Side-chain changes in a nanobody against a YcfA-like protein

The target was a YcfA-like protein from Marine Group I, with the sequence: MKIKDYPELSWKQIQQVLENKGYVEIQMNEKCYIHLQKDKKNVRIIKVEKVPRLFLQHIINETRIPIEAFVNAK

The starting nanobody, numbered sequentially rather than by an antibody scheme, was: EVQLVESGGGQVETGGSLRLSCQASGSISSVAIYAWFRQRPGKEREFVATISASSGETTYGSSVKGRFTISRDNAKSTVYLQMNSLKPEDTAVYYCYALTRSSSSWGQGTQVTVSS

Here is the predicted structure of the unmutated complex.
Amino acid sequence: MKIKDYPELSWKQIQQVLENKGYVEIQMNEKCYIHLQKDKKNVRIIKVEKVPRLFLQHIINETRIPIEAFVNAK
Amino acid sequence: EVQLVESGGGQVETGGSLRLSCQASGSISSVAIYAWFRQRPGKEREFVATISASSGETTYGSSVKGRFTISRDNAKSTVYLQMNSLKPEDTAVYYCYALTRSSSSWGQGTQVTVSS
Repeated sequence: MKIKDYPELSWKQIQQVLENKGYVEIQMNEKCYIHLQKDKKNVRIIKVEKVPRLFLQHIINETRIPIEAFVNAK
Repeated sequence: EVQLVESGGGQVETGGSLRLSCQASGSISSVAIYAWFRQRPGKEREFVATISASSGETTYGSSVKGRFTISRDNAKSTVYLQMNSLKPEDTAVYYCYALTRSSSSWGQGTQVTVSS
């Protein structure tokens, strides 16, 4: 999978995919990102309208959520 | 735990070039991705360029692709943003960003002003 095959999603779209997979937002005193957690896994999403493809790739690697879930959220 | 200090901002005419530097210190071996973001007047912060610390792979925002280049000098622990063919729309505060597995760090920002 080449980096160009990763979609450019907003932070809210990424948040929705994670929540559909059982992640829950954790309240934090941070204005630049949100923190989601499921069991022992933690994901931070930077609050921008176009999240860089490399950041999404990092999230996929951490969560093992298939890329198709994010492509379908586009 | 990772400290980032930007430099190289300033005023430049349309069509000109400028190179931003970001000196990284602290626990830099843990950094997965370095990036440049910017905040234009009245706009939200937006990504400009990213570079993988391990592979060197890069991505760019559509408005800067072909004009800006992100790069690293590992010996100097420095990330660069080479900005060519500058336009007034590129006027912004530019921020260096480092993503680690457990946290993230922002620099304080450096102003770039592109005059017509």

All structures and binding effects described here were computed, not measured.

Our model estimated that p.Ser52Leu+p.Tyr97Ile diminished binding relative to the starting design, the initial template. The binder's Ser52 in CDR2 had grazed target Leu54, and its Tyr97 in CDR3 had packed against target Phe55. Losing that aromatic pairing may have hurt, but the variant could not be placed reliably on the target.

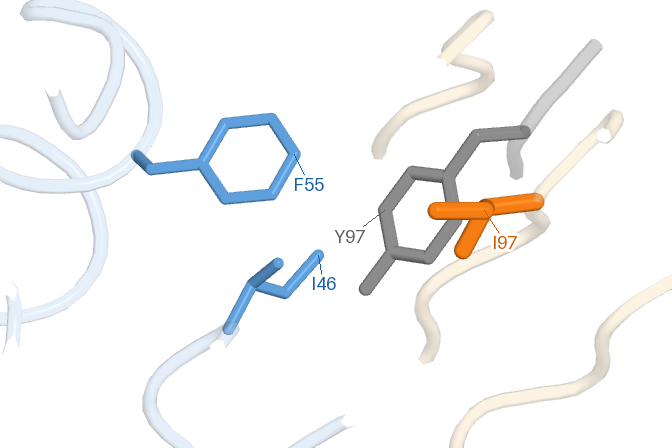
The p.Tyr97Ile site near target Ile46 and Phe55, with the old side chain gray, the new one orange and target residues blue. Only one of the repeated predictions is pictured each time, with dashes for its possible hydrogen bonds; only those that persist from model to model count as bonds in the text.

Probably, p.Ile33Leu+p.Leu99Phe left the binder holding the target far less tightly. In the template, Ile33 of CDR1 lay against target Leu54 and Phe55, and Leu99 of CDR3 against target His58. Both replacements were hydrophobic, suggesting that shape mattered, although no dependable pose emerged to show how.

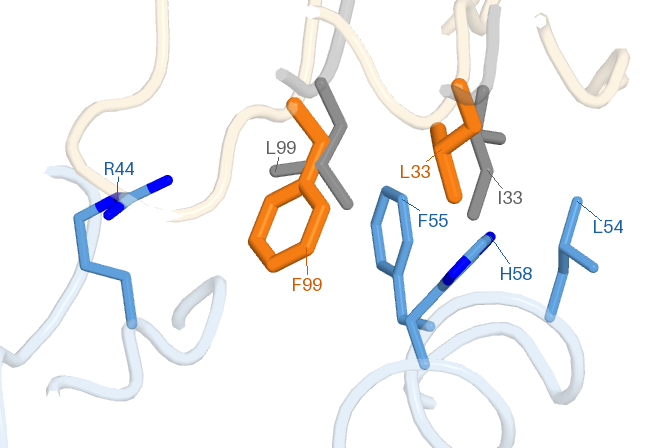
The p.Ile33Leu+p.Leu99Phe sites with target Leu54, Phe55 and His58.

Predicted binding after p.Thr59Asn+p.Arg101Ala was worse than that of the template. The binder's Thr59 had packed on target Leu54, and its Arg101 had formed a salt bridge with target Glu62. Asparagine and alanine only skimmed the surface, and new packing elsewhere apparently did not compensate.

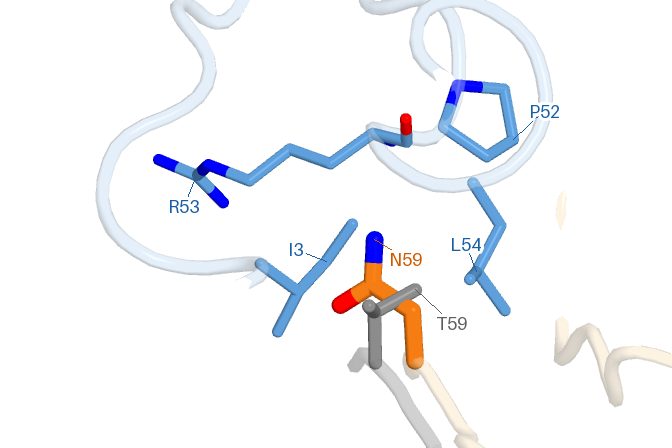
The p.Thr59Asn site with target Pro52, Arg53 and Leu54.

The variant p.Ala32Lys+p.Leu99Met gave a predicted gain in affinity and became the template. The binder's Ala32 had grazed target His58, and lysine found no steady partner. Met99 kept leucine's contact with His58 and also reached target Phe55. Its flexible, unbranched chain offered the likelier explanation, though neither mutation was tested alone.

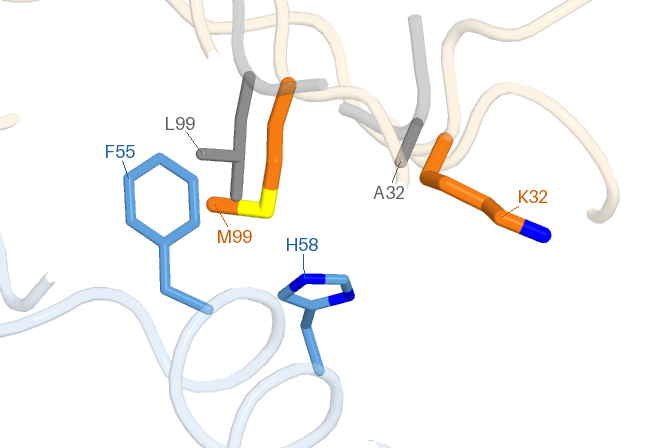
The p.Ala32Lys+p.Leu99Met sites with target Phe55 and His58.

By our model's estimate, p.Glu57Leu+p.Met99Ile weakened binding. Leu57 in CDR2 packed on target Ile3 as glutamate had, and Ile99 still met target Phe55 and His58, so these contacts did not explain the loss. Elsewhere, the binder's Trp106 traded a hydrogen bond to target Tyr33 for packing on target Cys32.

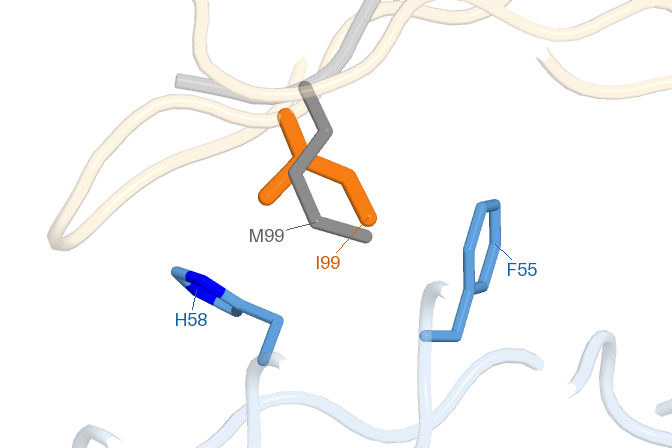
The p.Met99Ile site with target Phe55 and His58.

With p.Arg101Tyr+p.Ser104Gly, the binder probably held the target about as tightly, and the template was retained. Tyr101 packed on target Glu62 without arginine's salt bridge, while Gly104 lacked serine's hydrogen bond to target Tyr33. Neither polar interaction seemed indispensable in this combination.

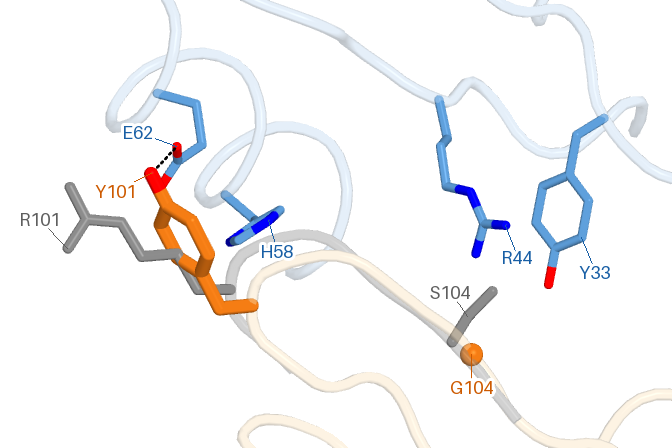
The p.Arg101Tyr+p.Ser104Gly sites with target Tyr33, Arg44 and Glu62.

Modelled binding after p.Arg101Lys+p.Ser103Thr was on par with that of the template, which stayed in place. Lys101 lay against target Glu62 but formed no salt bridge, despite its charge. Thr103, like serine, only brushed target Arg44. A long side chain at binder position 101 again appeared adequate without the ion pair.

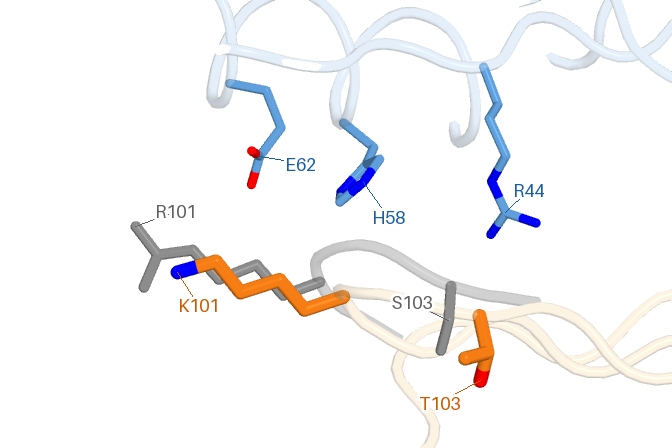
The p.Arg101Lys+p.Ser103Thr sites with target Arg44 and Glu62.

The variant p.Lys32Glu+p.Arg101Ser showed a large predicted loss of affinity. Unlike lysine, the binder's Glu32 hydrogen-bonded to target His58, but it also brought a negative charge close to target Glu62. Ser101 meanwhile gave up arginine's packing and salt bridge there. Repulsion and lost contact plausibly outweighed the new bond.

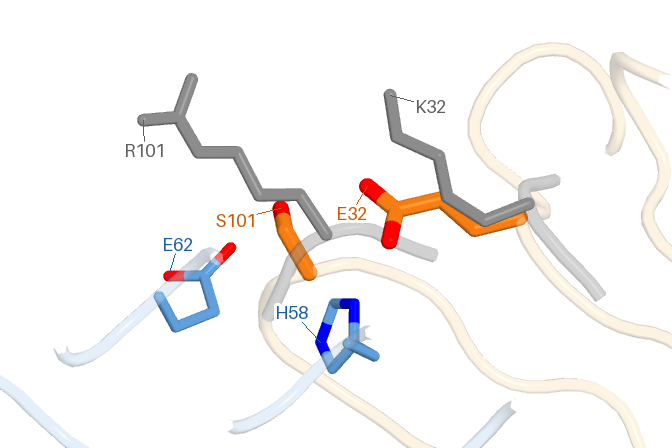
The p.Lys32Glu+p.Arg101Ser sites with target His58 and Glu62.

Our model estimated that p.Ile33Leu+p.Ser103Glu greatly diminished binding. The binder's Ile33 had rested on target Leu54 and Phe55, and its Ser103 had grazed target Arg44, but the variant's pose was too uncertain to read. Leu33 had now accompanied two steep declines, hinting that the site preferred a side chain branched at the beta carbon.

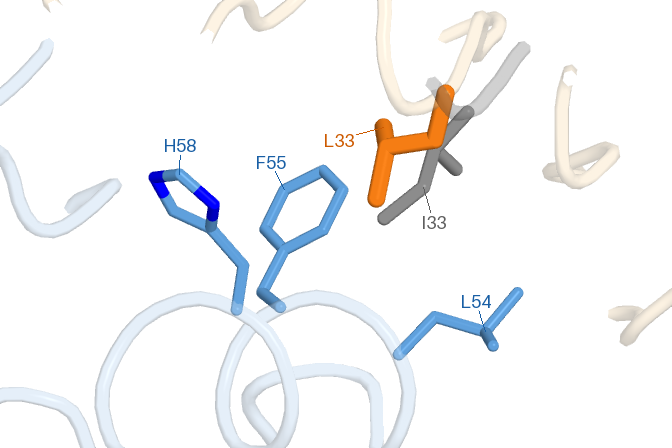
The p.Ile33Leu site with target Leu54, Phe55 and His58.

Probably, p.Ser52Tyr+p.Glu57Asp left the binder attached far less tightly. In the template, Ser52 packed on target Leu54 and Glu57 on target Ile3. Tyrosine may have crowded the first site, and the shorter aspartate may have fallen short of the second. Without a trustworthy pose, both ideas remained conjecture.

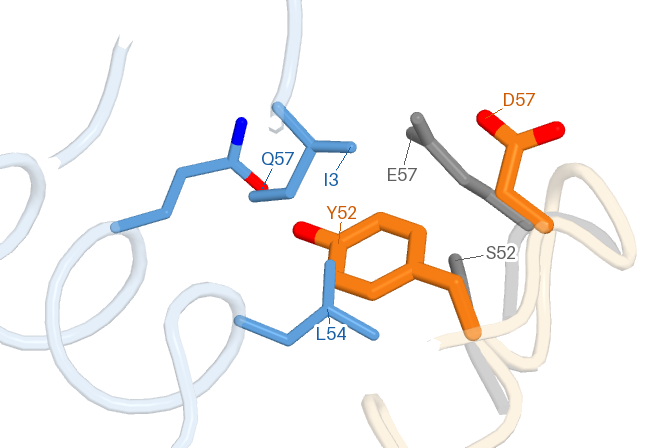
The p.Ser52Tyr+p.Glu57Asp variant laid onto the template's pose, with target Ile3, Leu54 and Gln57.

Computed binding after p.Glu57Tyr+p.Met99Leu was much worse than that of the template. The binder's Tyr57 extended glutamate's contact with target Ile3 to include Leu54, while Leu99 kept target His58 but lost Phe55. That loss mirrored the earlier gain with methionine and pointed toward position 99, without isolating it.

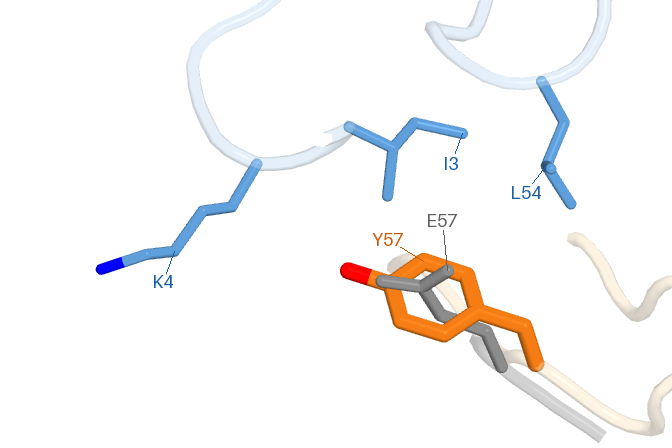
The p.Glu57Tyr site with target Ile3, Lys4 and Leu54.

The variant p.Glu57Tyr+p.Tyr97Gln brought a predicted gain in affinity and became the template. The binder's Tyr57 again covered target Ile3 and Leu54, this time with Met99 present. Gln97 kept its contact with target Phe55 and replaced packing on target Tyr33 with a hydrogen bond, so an aromatic ring was evidently unnecessary at position 97. The gain came although the binder's Trp106 lost its bond to that tyrosine and its Arg45 neared the like-charged target Lys31.

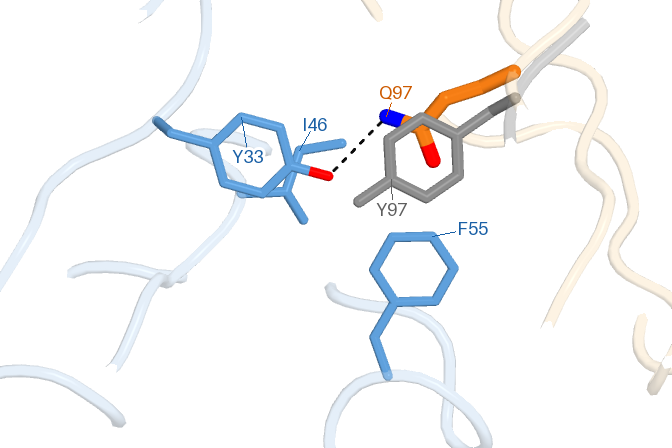
The p.Tyr97Gln site with target Tyr33, Ile46 and Phe55.

According to our model, p.Ile28Val+p.Arg101Gly reduced binding. Binder position 28 in CDR1 had no steady target contact before or after. Gly101 made a backbone hydrogen bond to target His58 but abandoned Glu62. Lost contact and a looser loop were plausible causes.

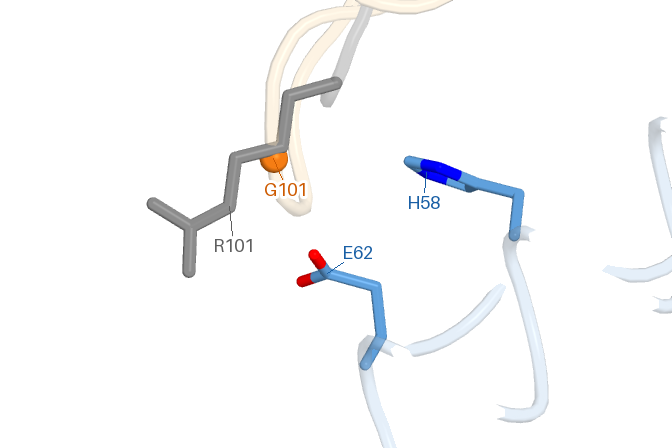
The p.Arg101Gly site with target His58 and Glu62.

After p.Ile51Val+p.Ser103Lys, the binder probably held the target more tightly, and this variant became the template. Val51, like isoleucine, only grazed target Leu54. Lys103 still brushed target Arg44 and now also Glu30, whose charge it may have complemented. The clearer changes were indirect: the binder's Ser52 packed on Leu54, and its Thr100 backbone hydrogen-bonded to Arg44.

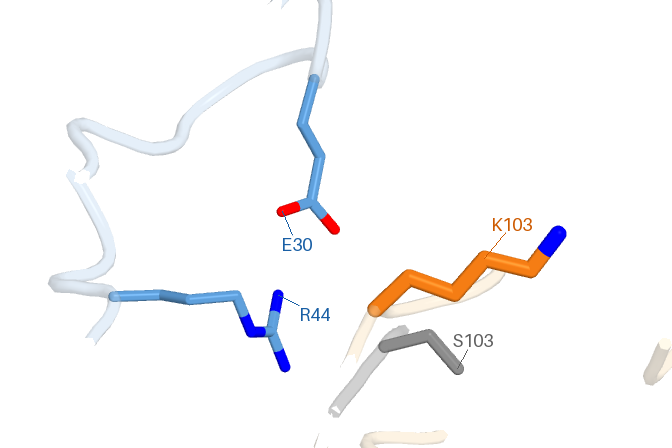
The p.Ser103Lys site with target Glu30 and Arg44.

Predicted binding after p.Ile33Val+p.Thr100Arg was better than that of the template, and both mutations were carried forward. The binder's Val33 kept isoleucine's beta branch and its packing on target Leu54 and Phe55. Arg100 preserved the backbone bond to target Arg44, while the binder's Thr59 lost its packing on Leu54. These contacts did not account for the improvement.

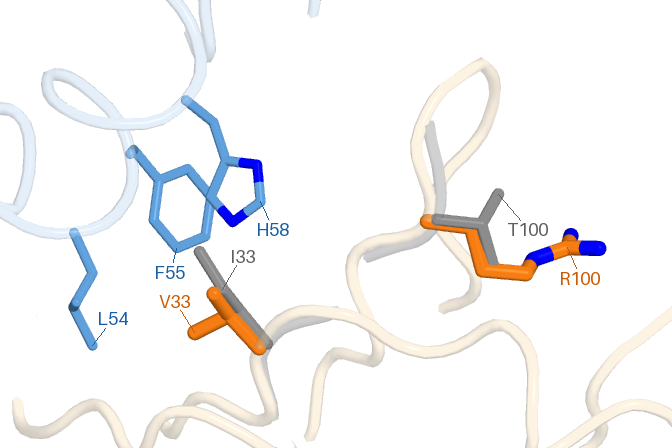
The p.Ile33Val+p.Thr100Arg sites with target Leu54, Phe55 and His58.

The variant p.Arg101Pro+p.Ser102Leu gave roughly unchanged predicted affinity and was not adopted. Pro101 lost the packing and salt bridge with target Glu62 but kept the backbone hydrogen bond that arginine by then made to target Arg44. Leu102, like serine, touched the target only lightly. Side-chain length was therefore not essential at position 101, perhaps because proline stiffened the loop.

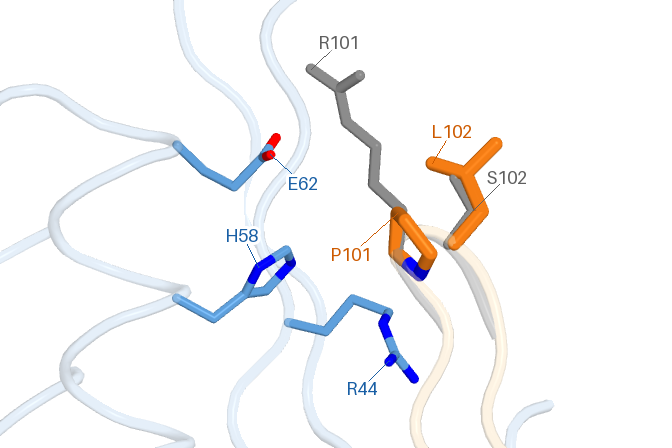
The p.Arg101Pro+p.Ser102Leu sites with target Arg44, His58 and Glu62.

The best design carried p.Ala32Lys+p.Ile33Val+p.Ile51Val+p.Glu57Tyr+p.Tyr97Gln+p.Leu99Met+p.Thr100Arg+p.Ser103Lys. It had a confidently modelled interface and was predicted to bind far better than the starting nanobody.

Its sequence was: EVQLVESGGGQVETGGSLRLSCQASGSISSVKVYAWFRQRPGKEREFVATVSASSGYTTYGSSVKGRFTISRDNAKSTVYLQMNSLKPEDTAVYYCQAMRRSKSSWGQGTQVTVSS

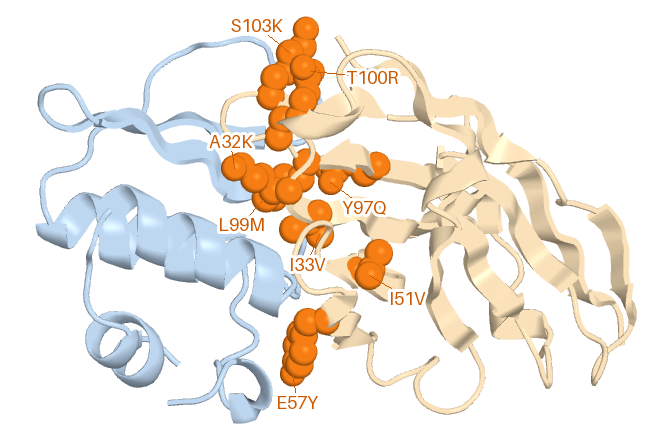
The final complex, with the target pale blue, the binder pale orange and side chains that differ from the start as orange spheres.

The predictions favored a binder that closely covered the target's helical residues Leu54, Phe55 and His58. That meant beta-branched valine or isoleucine at binder position 33, flexible methionine at 99 and a small serine at 52. Tyrosine at 57, spanning target Ile3 and Leu54, fared well alongside glutamine at 97, which bonded to target Tyr33. The binder's Phe37, Phe47 and Trp106, never varied, added packing across target Ile46, Val48 and Pro52.

Around this core, the predictions favored CDR3 backbone bonds to target Arg44 and designs with basic residues at binder positions 32, 100 and 103. Arginine at 101 paired with target Glu62, although lysine, tyrosine and proline were tolerated. The features to avoid were leucine at 33, leucine, isoleucine or phenylalanine at 99, bulk at 52, glutamate at 32 or 103, and alanine, serine or glycine at 101. Because mutations always came in pairs, each preference remained an inference.